Nanobody design against a response regulatory domain-containing protein

The target is a response regulatory domain-containing protein from Alphaproteobacteria, possibly a single domain of it.

Target sequence: MESIDLAQRRILVVEDEPLLAFDIIEQIEAHNGVALGPVTTLEAGLKALSEMHPDAAIINIHLGPKLVYELADRLLDQEVPFIFASSELRQDIPDRYNSVPLHAKPIDMVKAAAGLMKHGAAQAGE

Starting nanobody, numbered sequentially along the chain: QVQLQESGGGLVQAGGSLRLSCAASGNISSNTIMGWYRQAPGKEREFVAAIRGVDRTRYADSVKGRFTISRDNAKNTVYLQMNSLKPEDTAVYYCASHLGLYWGQGTQVTVSS

The predicted pose of the binder on its target:
Amino acid sequence: MESIDLAQRRILVVEDEPLLAFDIIEQIEAHNGVALGPVTTLEAGLKALSEMHPDAAIINIHLGPKLVYELADRLLDQEVPFIFASSELRQDIPDRYNSVPLHAKPIDMVKAAAGLMKHGAAQAGE
Amino acid sequence: QVQLQESGGGLVQAGGSLRLSCAASGNISSNTIMGWYRQAPGKEREFVAAIRGVDRTRYADSVKGRFTISRDNAKNTVYLQMNSLKPEDTAVYYCASHLGLYWGQGTQVTVSS
Repeated sequence: MESIDLAQRRILVVEDEPLLAFDIIEQIEAHNGVALGPVTTLEAGLKALSEMHPDAAIINIHLGPKLVYELADRLLDQEVPFIFASSELRQDIPDRYNSVPLHAKPIDMVKAAAGLMKHGAAQAGE
Repeated sequence: QVQLQESGGGLVQAGGSLRLSCAASGNISSNTIMGWYRQAPGKEREFVAAIRGVDRTRYADSVKGRFTISRDNAKNTVYLQMNSLKPEDTAVYYCASHLGLYWGQGTQVTVSS
């Protein structure tokens, strides 16, 4: 029995490696979530945020030659909870994201769920 | 450690079929995601299909309805059945496991018109 329930939350997945995206999507669905995407570029992520109105997001930091930070900023501005799924070290991530959970890949959805379930879409306990 | 060995590639006429195999050895289970990628000359490697367990599958749009990924857990082997082949399917096909940590050597598929 899984210890978490994503409660049909619509979770945007931003990940450009297909096997990693598949793993994340499978874990979302296994815990009663709804996966949106995957989207593989910054531009597709920005479009998906504006058109799909996700409840939360799981985002990689490196999307080919680009970094995800424009999308991360919009998620913060719109108070959509999100986590980073990345091999980056916390010290290499801009300080403005200090309250955003950072999870190594492969993701453990049981550990990641708290960052996706915040009330009012606030980051890190608003 | 995981070792992956592809087989079953070859030359086939357009409209034909091939079945690729990927035999896996080492630390692998039925819940390990296995997948197929391909790389055509002068192009970047692209995703083809993935499977977890025996029935949870995903496909690239370009191959949906023509290719089927399947798995035999007793043999630790993943298959790619390729039907209705097109010259555009010509590529080296690679097996991957553990979310892209391990890769096979590749098997050439050539589809003649």

All structures and binding outcomes here are predictions, with no experimental measurements behind them.

Candidate 1 makes the changes I51W and R52H in CDR2 of the starting nanobody, the first parent sequence. Ile51 only grazes the target's Phe22, while Arg52 packs against Phe22 and forms a salt bridge with the target's Asp23. The candidate underperforms in silico and has no reliable pose. Histidine is shorter than arginine and mostly neutral, so a lost salt bridge may contribute, as may the tryptophan's bulk.

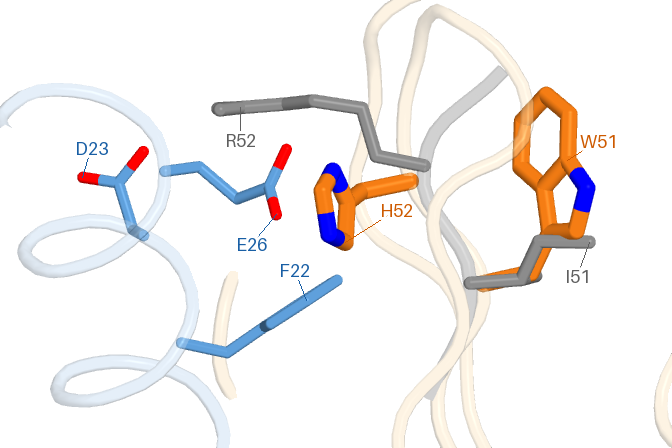
R52H and I51W laid onto the parent's pose near the target's Phe22, Asp23 and Glu26, with old side chains gray, new ones orange and target residues blue. Throughout, dashed lines are the polar contacts of just the one model drawn; only those that persist from model to model count as bonds in the text.

Candidate 2 changes CDR2 with R56W and R58Y. Arg56 makes a salt bridge with the target's Glu26, and Arg58 lies against the target's Phe22 and Ile25. This is a poorer predicted binder than the parent, and its placement is uncertain. Removing positive charge beside an acidic surface is a plausible cause, though the two changes cannot be separated.

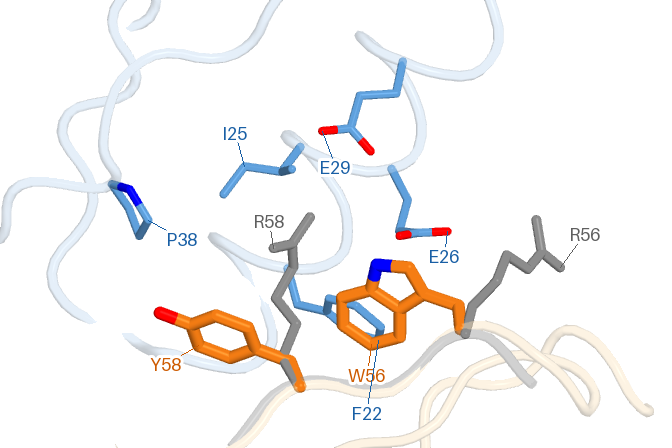
R58Y and R56W laid onto the parent's pose, with the target's Phe22, Ile25 and Glu26.

Candidate 3 combines I33A in CDR1 with R52K. Ile33 packs on the target's Phe22 and Asp23, the same residues that Arg52 engages. The pair ranks worse, leaving no trustworthy contacts to examine. Lysine keeps the charge but lacks arginine's flat, hydrogen-bonding guanidinium group, and alanine offers less packing surface; either could matter.

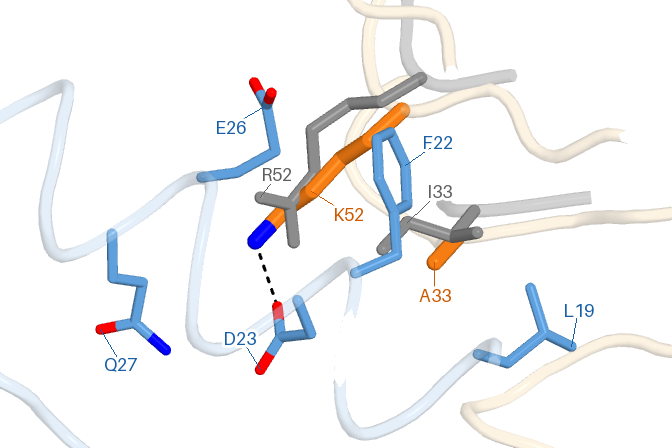
R52K and I33A beside the target's Leu19, Phe22 and Asp23.

Candidate 4 alters the same contacts with the target's Phe22 and Asp23, using I33F and R52H. It is inferior by the score and does not dock convincingly. An aromatic ring at 33 may crowd the target's helix, but the loss of Arg52 could equally explain the result.

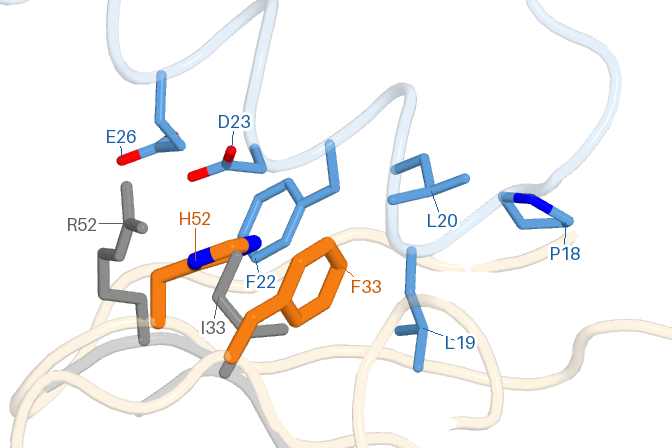
I33F and R52H laid onto the parent's pose, near the target's Leu19, Phe22 and Asp23.

Candidate 5 carries R52W and T57W, replacing the salt-bridging arginine and a CDR2 threonine that just brushes the target's Phe22. It ranks worse, with no dependable pose, and the starting sequence remains the parent. Tryptophan cannot pair with the charge of Asp23. The substitutions at 52 together suggest that arginine is preferred, although each comes with another change.

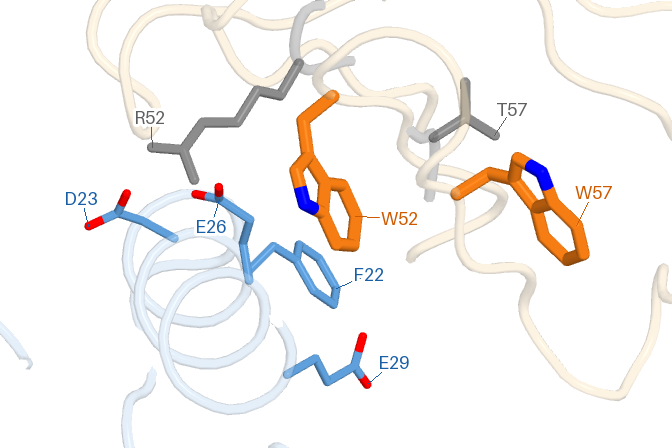
R52W and T57W with the target's Phe22, Asp23 and Glu26.

Candidate 6 introduces I33T and R56K, where Ile33 packs on the target's Phe22 and Asp23 and Arg56 pairs with its Glu26. It outperforms the parent in silico, and both changes are carried forward. Thr33 keeps the packing, adds the target's Leu19 and hydrogen-bonds to Asp23, while Lys56 touches Glu26 without a salt bridge. The binder's Tyr37 trades the target's Pro18 for Glu17, and its His98 reaches Pro106. Threonine plausibly suits this spot by keeping a branched shape while offering the aspartate a hydroxyl, but its effect is not isolated.

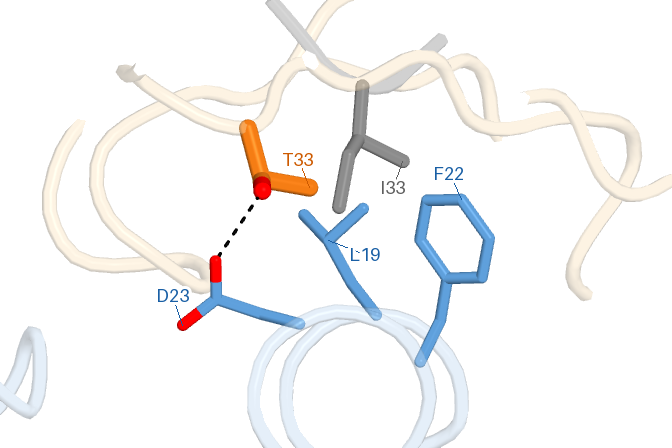
I33T against the target's Leu19, Phe22 and Asp23.

Candidate 7 makes G35D in CDR1 and G100T in CDR3, replacing glycines that barely reach the target's Leu19. It is a much poorer predicted binder than the parent and cannot be placed with confidence. Burying a carboxylate against leucine would be costly, which makes Asp35 a suspect, though Thr100 may also contribute.

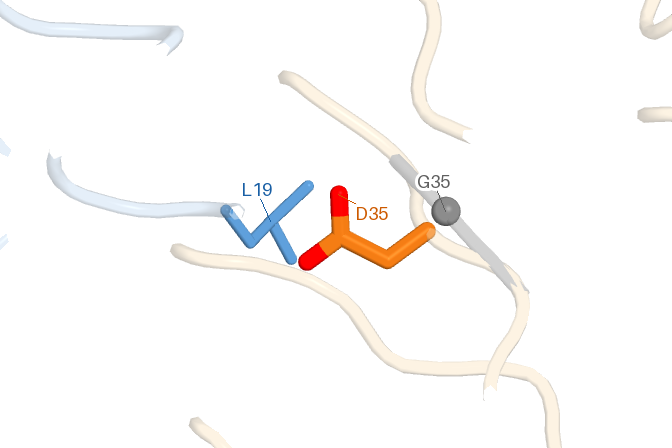
G35D laid onto the parent's pose beside the target's Leu19.

Candidate 8 pairs A50W in CDR2 with A96S in CDR3. Ala50 packs on the target's Phe22, and Ala96 lightly touches its Leu19. The candidate ranks far worse, and its pose is unreliable. Where a methyl group already meets Phe22, an indole ring probably has too little room; the serine's part is unknown.

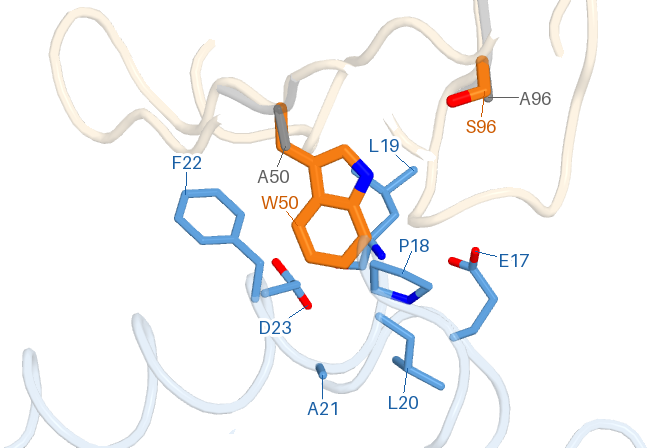
A50W and A96S laid onto the parent's pose, with the target's Pro18, Leu19 and Phe22.

Candidate 9 carries I51W alone, at a residue in only glancing contact with the target's Phe22. It underperforms by a wide margin in silico and yields no credible pose. This position usually points into a nanobody's core, so tryptophan may distort the support for CDR2. It could also account for candidate 1 without any effect from His52.

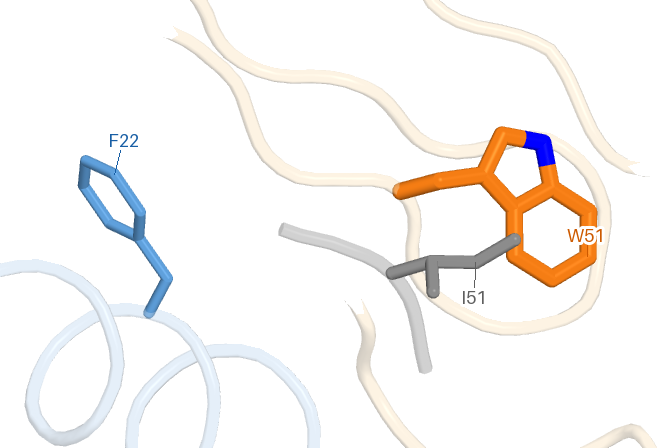
I51W near the target's Phe22.

Candidate 10 combines G35S with L99Y. Gly35 skims the target's Leu19, and Leu99 in CDR3 packs on the target's Leu19, Leu20, Asp23 and Pro106 in the starting complex. The result is far inferior by the score, with no well-defined interface. A long phenolic side chain may fit that largely nonpolar patch poorly, or serine may crowd Leu19.

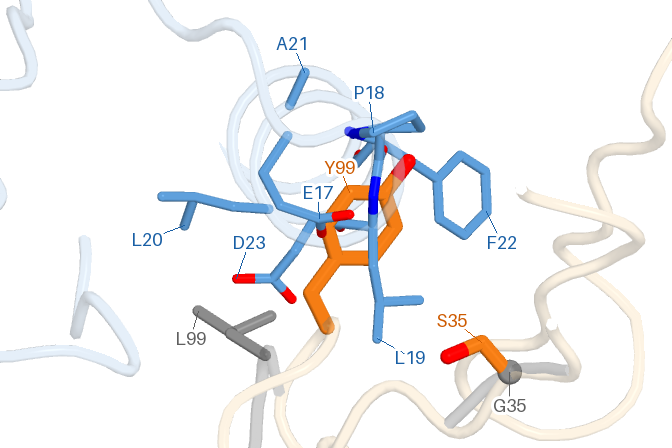
L99Y and G35S laid onto the parent's pose, near the target's Leu19, Leu20 and Asp23.

Candidate 11 has the single change G35T, again at the glycine next to the target's Leu19. It ranks far worse and finds no convincing pose. Threonine alone is therefore enough to do harm. Together with the aspartate and serine results, this suggests that the absence of a side chain leaves room for Leu19.

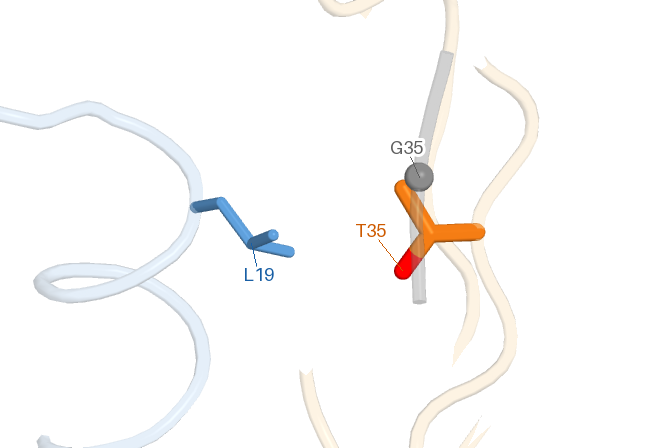
G35T beside the target's Leu19.

Candidate 12 makes T33N and A96Y. Thr33 packs on the target's Leu19, Phe22 and Asp23 and hydrogen-bonds to the last, while Ala96 grazes Leu19. Predicted binding is much poorer and the pose is uncertain, so candidate 6 remains the parent. Asparagine can donate a hydrogen bond but lacks threonine's methyl group, and tyrosine may overfill the space near Leu19.

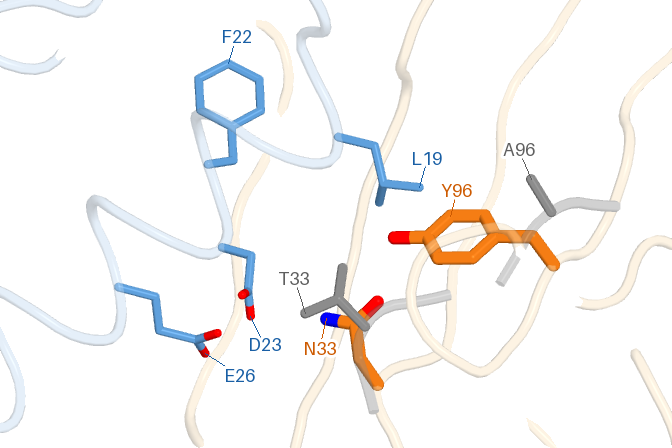
T33N and A96Y with the target's Leu19, Phe22 and Asp23.

Candidate 13 changes only G100L, at the CDR3 glycine that brushes the target's Leu19. It strongly outperforms the parent in silico and takes its place. Leu100 itself makes no lasting target contact, but its neighbors rearrange: His98 gains the target's Asp23, Leu101 gains Glu17 and Leu20, and Leu99 leaves Leu19, Leu20 and Asp23. The benefit appears indirect, perhaps because leucine favors a different loop conformation. Whether Thr100 could do likewise is obscured by its pairing with Asp35 in candidate 7.

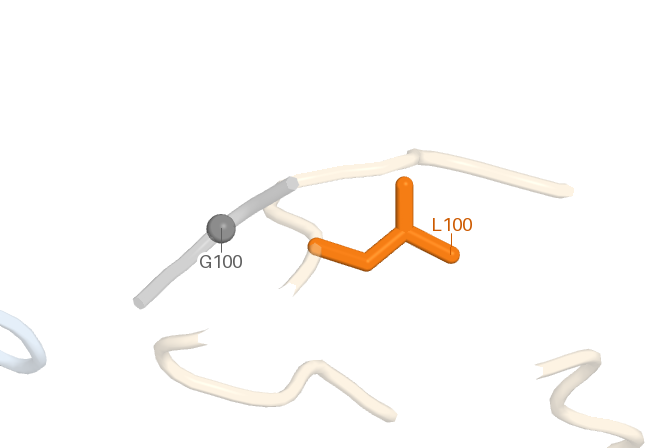
G100L with the earlier binder laid onto the new pose and no target residue close enough to draw.

Candidate 14 combines V54E in CDR2 with H98V in CDR3. Val54 has no steady target contact, and His98 packs on the target's Asp23 and Pro106. This is a better predicted binder and becomes the parent sequence, with both changes kept. Val98 retains those contacts and adds the target's Leu19 and Leu20, while Glu54 stays clear of the interface. The binder's Arg52 gains Gln27, and its Leu99 rests on Pro106. A compact hydrophobic side chain probably suits the leucines better than histidine does, although an indirect effect of Glu54 cannot be excluded.

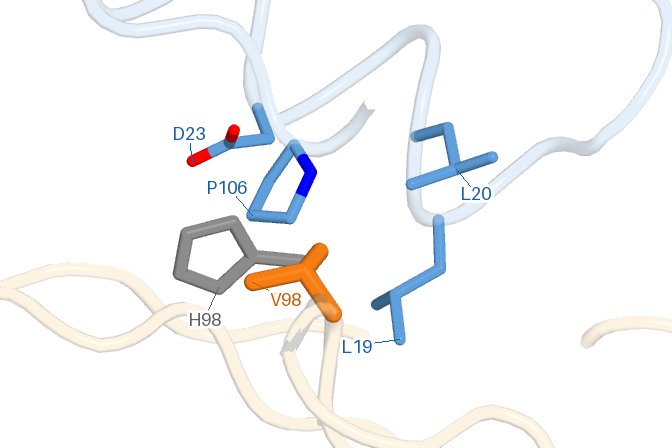
H98V among the target's Leu19, Leu20, Asp23 and Pro106.

Candidate 15 introduces G35A and R58Y, where Gly35 barely meets the target's Leu19 and Arg58 packs on its Phe22. It is far inferior by the score. Ala35 now packs on Leu19 and Tyr58 still touches Phe22, but CDR3 loosens: Val98 loses the target's Leu20, Leu99 loses Pro106 and Leu101 loses Glu17. Even a methyl at 35 may push the target away from the loop. Tyr58 also appears in candidate 2, however, and may share responsibility.

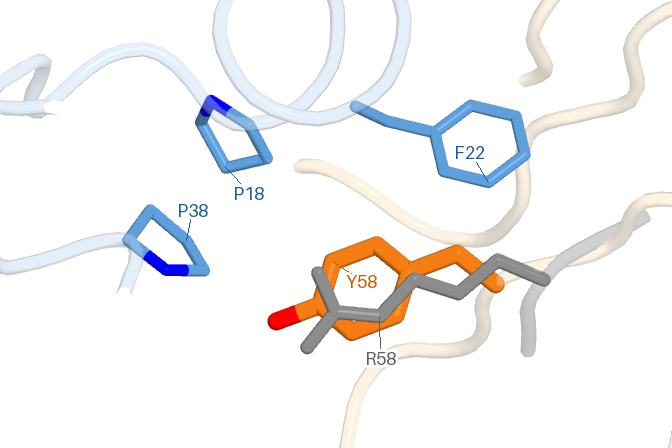
R58Y near the target's Pro18, Phe22 and Pro38.

Candidate 16 makes V98G alone, at the residue that packs on the target's Leu19, Leu20, Asp23 and Pro106. It ranks far worse than the parent. Gly98 holds no steady contact, the binder's Leu101 loses the target's Glu17 and Leu20, and its Arg52 loses Gln27. Valine therefore seems both to fill the patch and to steady the surrounding interface.

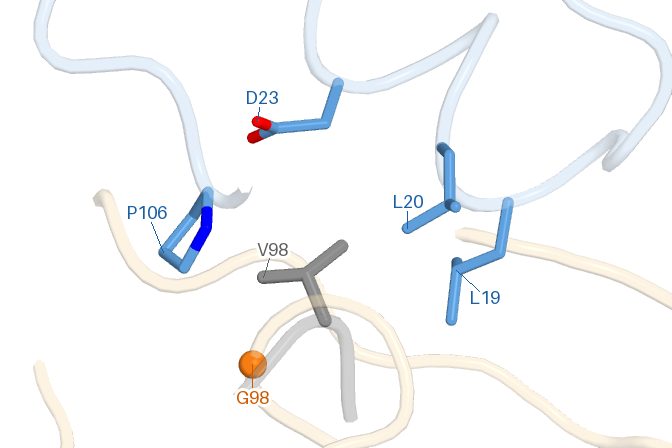
V98G with the target's Leu19, Leu20, Asp23 and Pro106.

The best design is candidate 14, which carries I33T, V54E, R56K, H98V and G100L. It ranks far better than the starting nanobody and has a confidently predicted interface.

Final sequence: QVQLQESGGGLVQAGGSLRLSCAASGNISSNTTMGWYRQAPGKEREFVAAIRGEDKTRYADSVKGRFTISRDNAKNTVYLQMNSLKPEDTAVYYCASVLLLYWGQGTQVTVSS

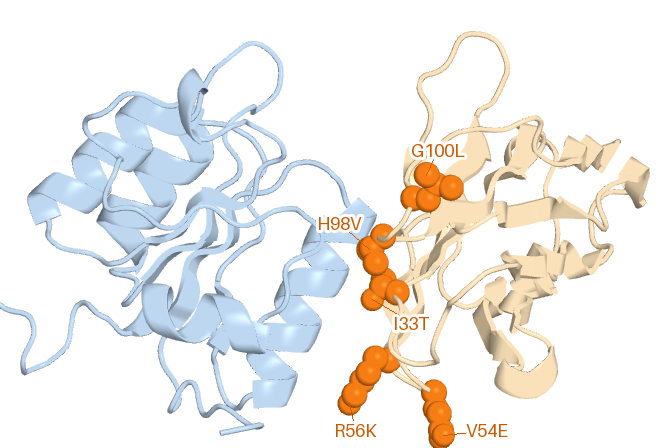
The whole final complex, with the target pale blue, the binder pale orange and side chains that differ from the start as orange spheres.

The predictions favor a binder that covers the target's helical stretch from Pro18 to Gln27 and reaches the loop residues Glu17 and Pro106. The nonpolar patch of Leu19, Leu20 and Pro106 is best met by aliphatic CDR3 side chains, with Val98 central and Leu99 and Leu101 alongside. Leucine at 100 appears to help indirectly. The target's Asp23 takes a hydrogen bond from the small, branched Thr33 and a salt bridge from Arg52, and both also pack on Phe22 along with Ala50 and Arg58. At the edges, the binder's Lys56 touches Glu26, its Phe47 rests on Pro18, and its Tyr37 hydrogen-bonds to Glu17 and the backbone of Leu19.

The clearest predicted liabilities are threonine at 35, tryptophan at 51 and glycine at 98, each tested alone; every other side chain tried at 35 also accompanies a large drop. Evidence from paired changes is weaker, but favors keeping Arg52 and Arg58, leaving positions 50 and 96 small, and avoiding new aromatic rings at this closely fitted interface.